A tryptophan on a loop was the most distinctive residue of this site on the DUF1801 domain-containing protein from Shimia, the target of a 64-residue minibinder. All structures and outcomes below were computed, so they are plausible estimates rather than measurements.

Target sequence: MTVSSYIDSLPPAPRAHLNLLQQIIRNAADTSAATPLTENLKWGQPSYAPPKGMGTPIRLSWSEKTPDHVAFLVHCQTSLVEEWRLMFGETYVFDGNRAVHLQVAQPLPKDALHQMAVMALTYHTRKP

Starting binder: GPYDAEDVEANYDPADVALYYRIYRRYRRRKGGRPFTEDDDDRMNEEFERLRAERRERERRRAA

Backbone model:
Amino acid sequence: MTVSSYIDSLPPAPRAHLNLLQQIIRNAADTSAATPLTENLKWGQPSYAPPKGMGTPIRLSWSEKTPDHVAFLVHCQTSLVEEWRLMFGETYVFDGNRAVHLQVAQPLPKDALHQMAVMALTYHTRKP
Amino acid sequence: GPYDAEDVEANYDPADVALYYRIYRRYRRRKGGRPFTEDDDDRMNEEFERLRAERRERERRRAA
């Protein structure tokens, strides 16, 4: 199974969200010169990895068990979700140290997600 | 705990979950307390998919 076949297999609403998230991630990579992205499935989920040593991969998912949201995931060992909580407060629903959840019934917050993506894709080269 | 355990438990059957934990324990011993890297995750995922495919092939042969 490929990334495109994963996304294309979803119901219309989560499919549209993952397509937009994929576009946001690709645009963030271009903006931050974190290219090329390696795009494949990891653990059954779309994965977008920047060049080795530049940043950390982003994964996307949707599950029938939790149909109301999609997940935008990073490695739980990173500080990314902690950093996002500090920046955005309680505006978004964060899951542990690994994800922000995005409601399928709501528009994606494109500017915030662009920033979150840039932070992940440049994780190892950016400094506060 | 292993950073992808939730995804494996959500996406795979009990035999695949058991396979994941067997791979994870071996990598954890090898790391000796050092953090898992992206390369470790990639290698674990590749090994997981290979062994999963081999198990399914053996099961198909037994059922035939």
């Amino acid at each position: 199974m490929t990334v495109s076949s994963y996304i294309d297999s979803l119901p219309p609403a989560p499919r549209a969200h993952l397509n937009l998230l994929q576009q946001i991630i690709r645009n963030a990579a271009d903006t931050s010169a974190a290219t090329p992205l390696t795009e494949n499935l990891k653990w059954g989920q779309p994965s977008y990895a920047p060049p080795k040593g530049m940043g950390t991969p982003i994964r996307l998912s949707w599950s029938e068990k939790t149909p109301d949201h999609v997940a935008f995931l990073v490695h739980c060992q990173t500080s990314l979700v902690e950093e996002w909580r500090l920046m955005f407060g309680e505006t978004y629903v964060f899951d542990g140290n690994r994800a922000v959840h995005l409601q399928v019934a709501q528009p994606l917050p494109k500017d915030a997600l662009h920033q979150m993506a840039v932070m992940a894709l440049t994780y190892h080269t950016r400094k506060p | 705990g292993p950073y992808d355990a939730e995804d494996v438990e959500a996406n795979y059957d009990p035999a695949d979950v058991a396979l994941y934990y067997r791979i994870y324990r071996r990598y954890r011993r090898r790391k000796g307390g050092r953090p898992f890297t992206e390369d470790d995750d990639d290698r674990m995922n590749e090994e997981f998919e290979r062994l999963r495919a081999e198990r399914r092939e053996r099961e198909r042969r037994r059922a035939a």

That tryptophan, target W43, lay among binder residues V8, Y12, Y20, M44 and F48. Nearby, acidic binder side chains paired with target K42, K52, R59 and R98. Each trial mutated the parent sequence, meaning the best binder design up to that point.

The first trial, D4N, ranked better and became the parent sequence. In helix 1, the aspartate had formed a salt bridge with target R59 and a hydrogen bond with target W43. Asparagine hydrogen-bonded to R59 instead and still lay against W43, which binder D41 now also leaned on. A neutral polar group apparently sufficed here.

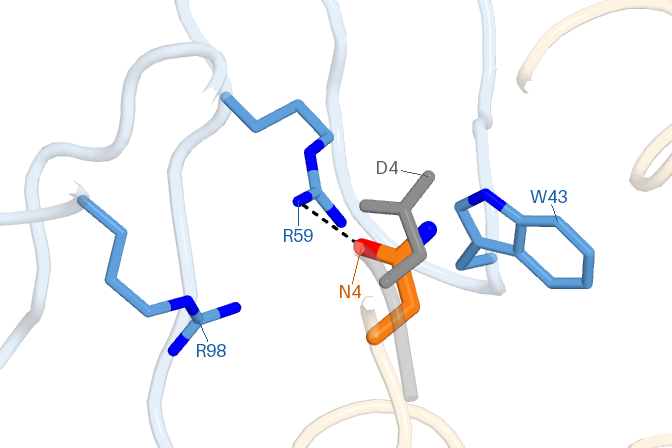
D4N beside target W43, R59 and R98, with the old side chain gray, the new one orange and target residues blue. Each close-up shows one of several predicted models, with close polar atoms joined by dashes; the text counts only contacts that most of the models share.

E6W/E9I/Y20Q/D41Q came out far behind in the prediction. In the parent sequence, E6 had paired with target R98, E9 had grazed target K65, and Y20 and D41 had both touched target W43. The variant could not be placed reliably, and no single mutation could be blamed.

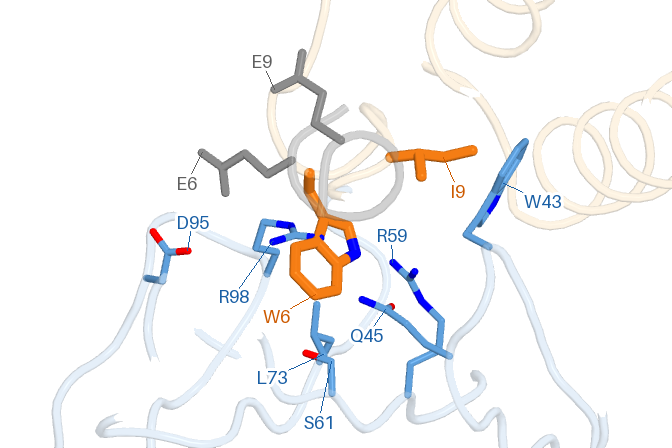
E6W and E9I laid onto the earlier pose, near target W43, R59, D95 and R98.

Y3D/N4I/Y20V/D39Y also ranked far worse, with no trustworthy pose. It removed the binder rings resting on target H75, C76 and W43, the amide bonded to target R59, and the charge paired with target K52. Any of these losses could have mattered.

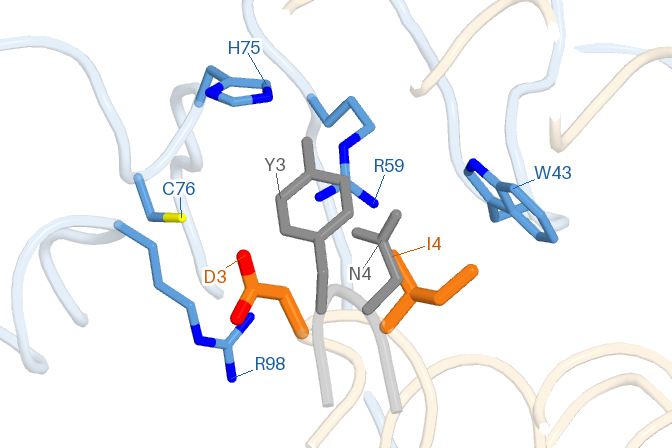
Y3D and N4I near target W43, R59, H75 and C76.

With D7A/T37N/N45Y/R52D, the ranking was about unchanged, and the parent sequence stayed. Alanine 7 still touched target Q45 but gave up a hydrogen bond to it and salt bridges to target R59 and R98. Tyrosine 45 bonded to the target backbone at L41 instead of W43, while binder positions 37 and 52 remained peripheral. Binder D41 lost its hold on W43, but new contacts from binder Y3 and N4 may have compensated.

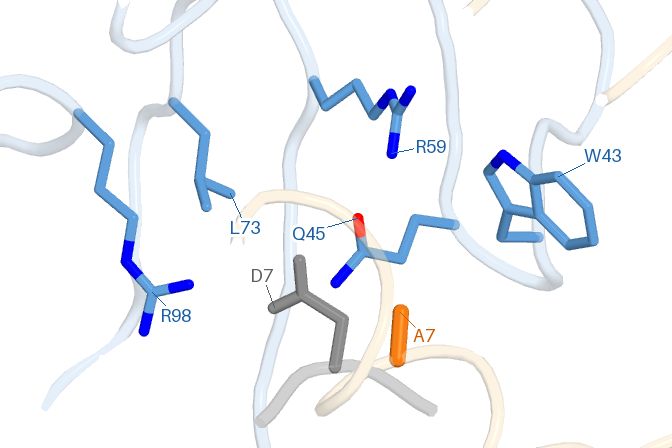
D7A among target W43, Q45, R59 and R98.

N11W was a far poorer predicted binder. The helix 1 asparagine had hydrogen-bonded to the backbone of target W43. No dependable pose emerged for the variant, but a bulky indole probably could not fit so close to the target's main chain.

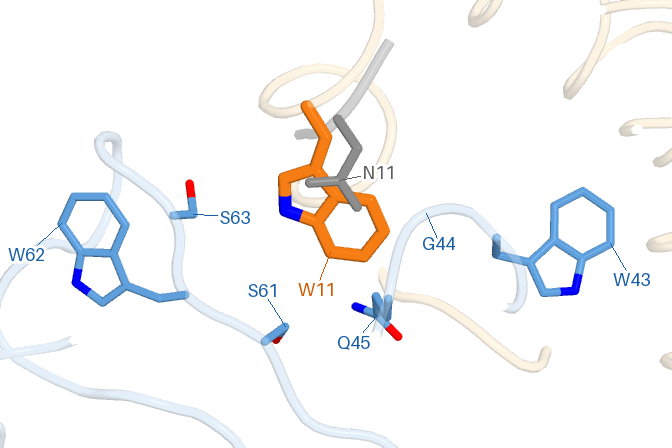
N11W near target W43, G44, Q45 and S63.

D41M, in helix 3, was predicted to bind far worse. The aspartate had rested against target W43 and hydrogen-bonded to it. Methionine is longer, uncharged and a poor hydrogen-bond partner, and it left the binder's placement uncertain.

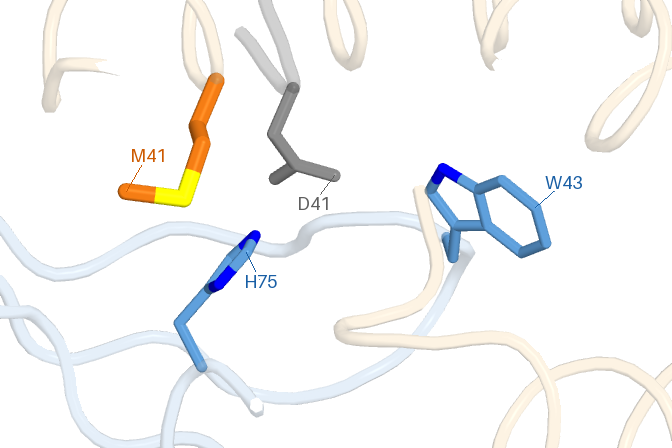
D41M beside target W43 and H75.

At the same position, D41Y ranked far worse too. Tyrosine lay against target H75 rather than W43, and binder P35 lost contact with target Q77. Since D41 had lost its W43 contacts without evident cost in the fourth trial, added bulk or lost charge seemed a likelier explanation for both replacements.

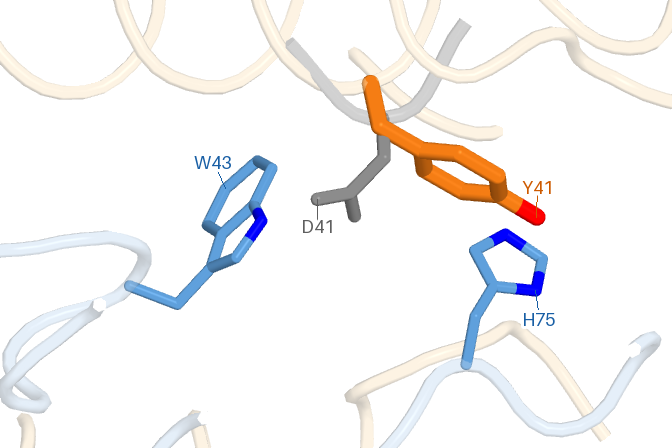
D41Y beside target W43 and H75.

E38P/N45Q came out behind the parent sequence. Proline 38 kept contact with target H75 but lost the glutamate's hydrogen bond and packing with target T56. The longer amide at binder position 45 still touched target K42 and W43, but no longer bonded to the W43 backbone. The trial could not separate these losses from any effect of proline on helix 3.

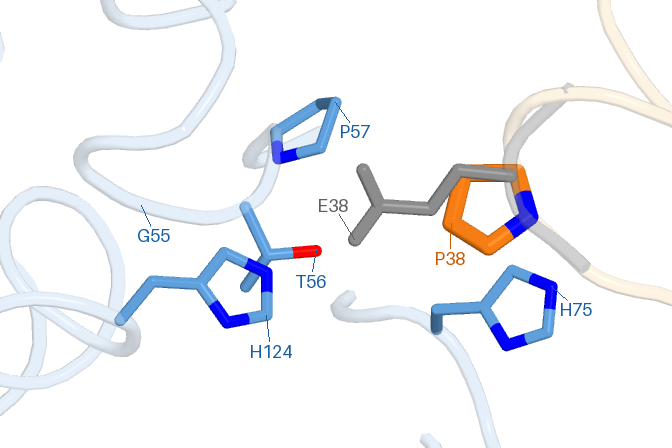
E38P near target T56, P57, H75 and H124.

E6K/Y20S/D39A/D42H was predicted to bind far worse, and its pose was unresolved. The replaced acids had paired with target R98, K52 and K42, and lysine 6 would be expected to repel R98. Serine 20 also took a ring away from target W43, so both charge and packing may have suffered.

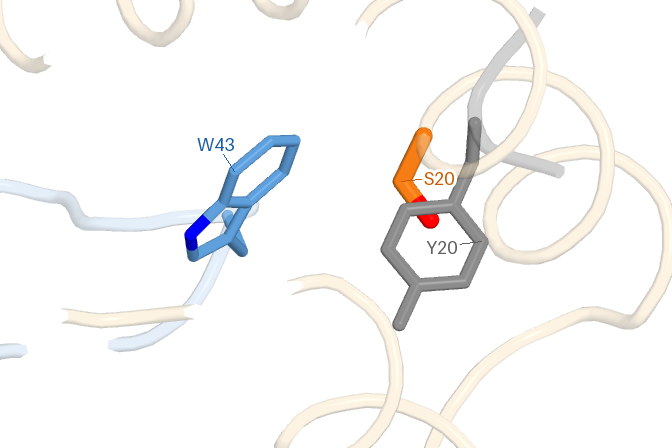
Y20S beside target W43.

A10E/N45H came out ahead, and both mutations were carried forward. Alanine 10 had scarcely reached target S63, whereas the longer glutamate lay against it and formed a hydrogen bond. Histidine 45 preserved the asparagine's contacts with target K42 and W43, including the backbone bond. Binder D41 exchanged packing on W43 for a salt bridge with K42. The added polar contacts plausibly helped, though neither mutation was tested alone.

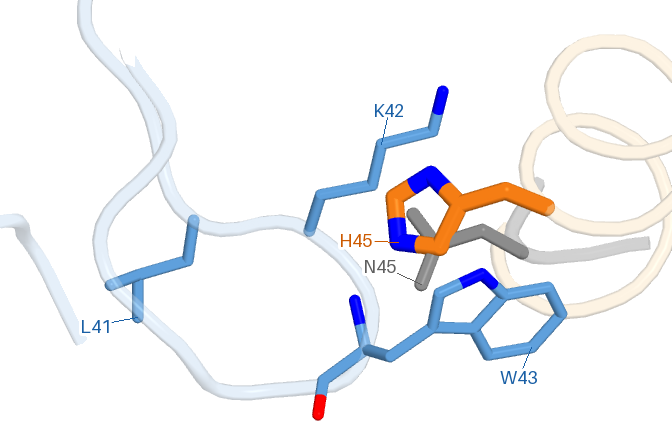
N45H beside target L41, K42 and W43.

N11L ranked worse than this new parent sequence. Leucine, similar in size to asparagine, kept contact with target G44, but its side chain could not bond to the backbone of target W43. Together with N11W, this suggested that the position needed both modest size and a polar tip.

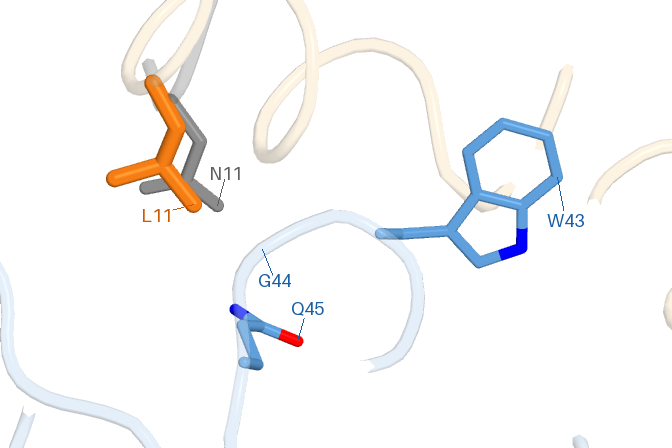
N11L beside target W43, G44 and Q45.

Y3Q/D7A/Y20F/F36L was a better predicted binder and became the parent sequence. Tyrosine 3 had hydrogen-bonded to target H75; glutamine instead bonded to the target backbone at V74 and C76, while still resting on H75 and C76. Alanine 7 again shed the aspartate's polar contacts, phenylalanine 20 kept a ring on target W43, and leucine 36 stayed at the margin. Binder E38 lost a bond to target H124. The new backbone bonds were a plausible source of the gain, but the credit belonged to the whole set.

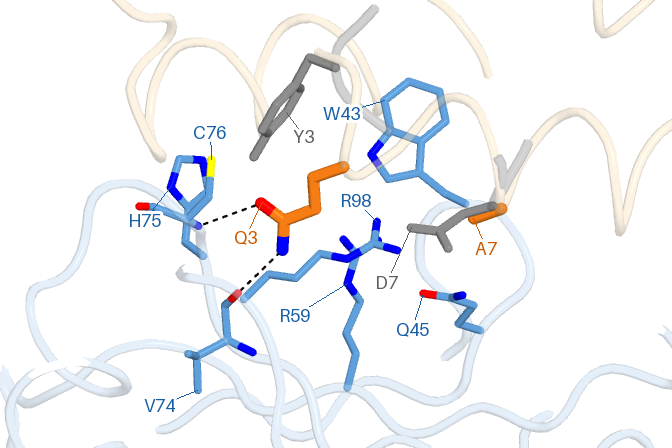
Y3Q and D7A, with the old binder laid onto the new pose, near target Q45, R59, V74, H75 and C76.

N4H/F20I/P35D/L36T fell far behind in the prediction. Histidine 4 lost the hydrogen bond to target R59. In the binder's loop, aspartate 35 hardly met target Q77, although threonine 36 gained a backbone hydrogen bond with it. Isoleucine 20 still reached target W43, but binder V8 and Y12 lost packing on target W43 and G44, respectively, suggesting a looser fit around the tryptophan.

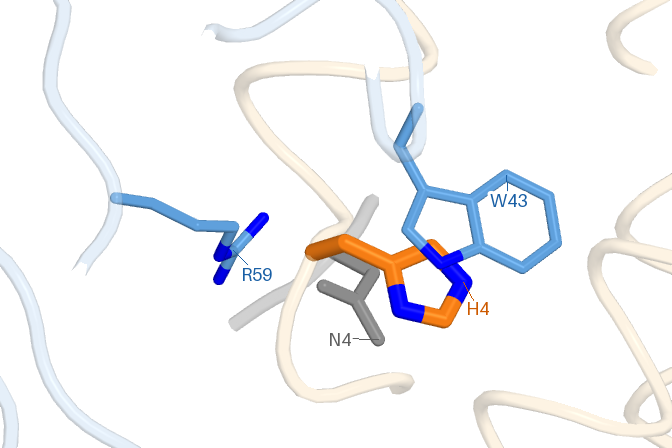
N4H beside target W43 and R59.

Q3Y/H45D ranked far worse. The restored tyrosine lay against target R98, abandoning the glutamine's backbone bonds at target V74 and C76. Aspartate 45 stayed against target K42 and W43 but lost its backbone bond. Earlier parent sequences had carried Y3, so its effect may have depended on its neighbors, or the aspartate may have been responsible.

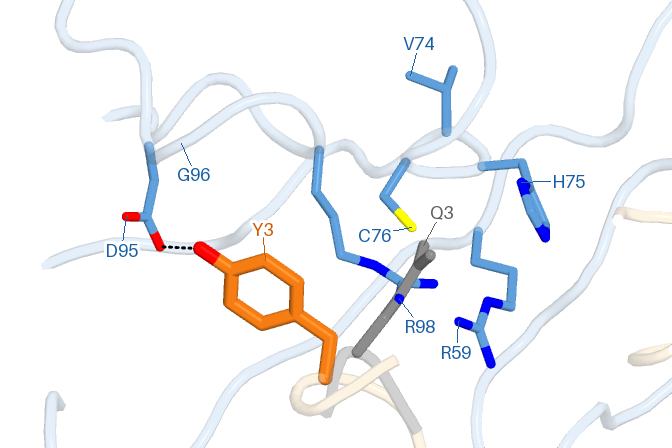
Q3Y near target V74, H75, C76 and R98.

M44L ranked about level with the parent sequence and was not kept. Leucine offered target W43 a hydrophobic surface, as methionine had. Binder Y12 lost packing on target G44, binder D42 its salt bridge to target K52, and binder H45 its backbone bond, so those contacts appeared dispensable here.

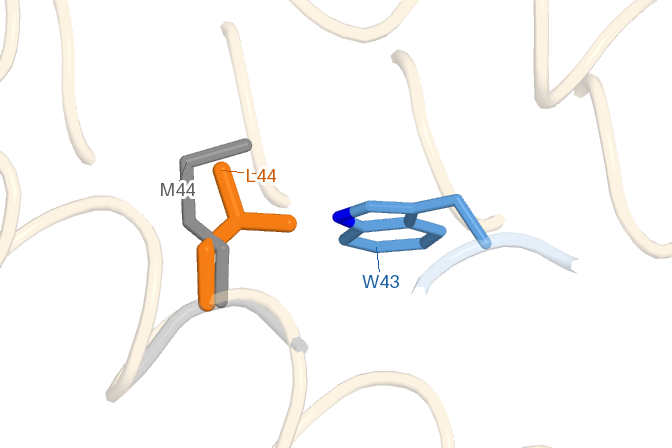
M44L beside target W43.

F20Y/M44L likewise made little difference to the ranking, and the parent sequence remained. Both side chains still touched target W43. The losses elsewhere resembled those with M44L alone, except that binder D42 parted from target K42 instead. The hydroxyl at position 20 therefore seemed to matter little.

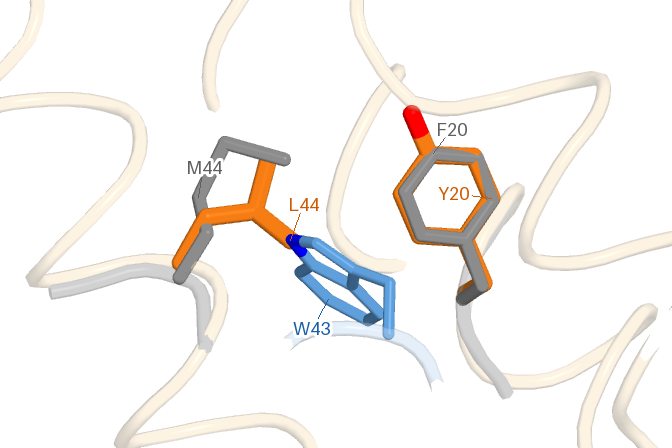
F20Y and M44L beside target W43.

The best design came from the twelfth trial and carried Y3Q/D4N/D7A/A10E/Y20F/F36L/N45H. It ranked far better than the starting binder, and its interface was predicted with confidence.

Final binder: GPQNAEAVEENYDPADVALFYRIYRRYRRRKGGRPLTEDDDDRMHEEFERLRAERRERERRRAA

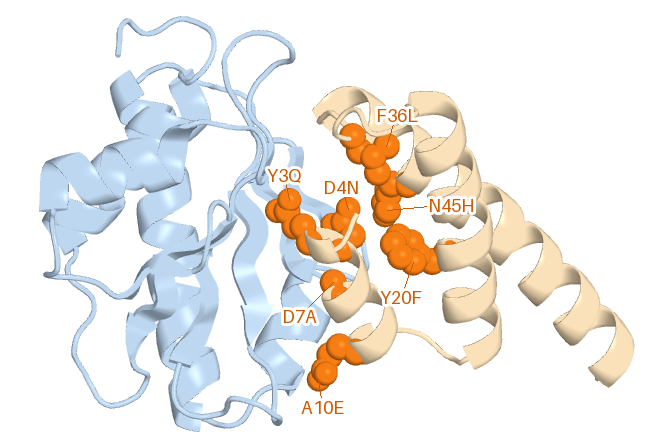
The whole final complex, with the target pale blue, the binder pale orange and side chains that differ from the start as orange spheres.

The predictions favored a binder that surrounded target W43 with hydrophobic side chains at positions 8, 12, 20, 44 and 48. Phenylalanine or tyrosine served at 20, and methionine or leucine at 44. Every nonaromatic replacement at 20 ranked far worse, though always alongside other mutations. Around this core, the favored design reached the target backbone with polar side chains, most clearly N11, with Q3 and H45 supported only in combinations. It also placed neutral N4 by target R59, E10 by target S63 and E38 by target T56, and kept acids at 6, 39 and 42 facing the target's positive charges, while tolerating alanine at 7. The clearest changes to avoid were bulky or hydrophobic replacements of binder N11 and D41.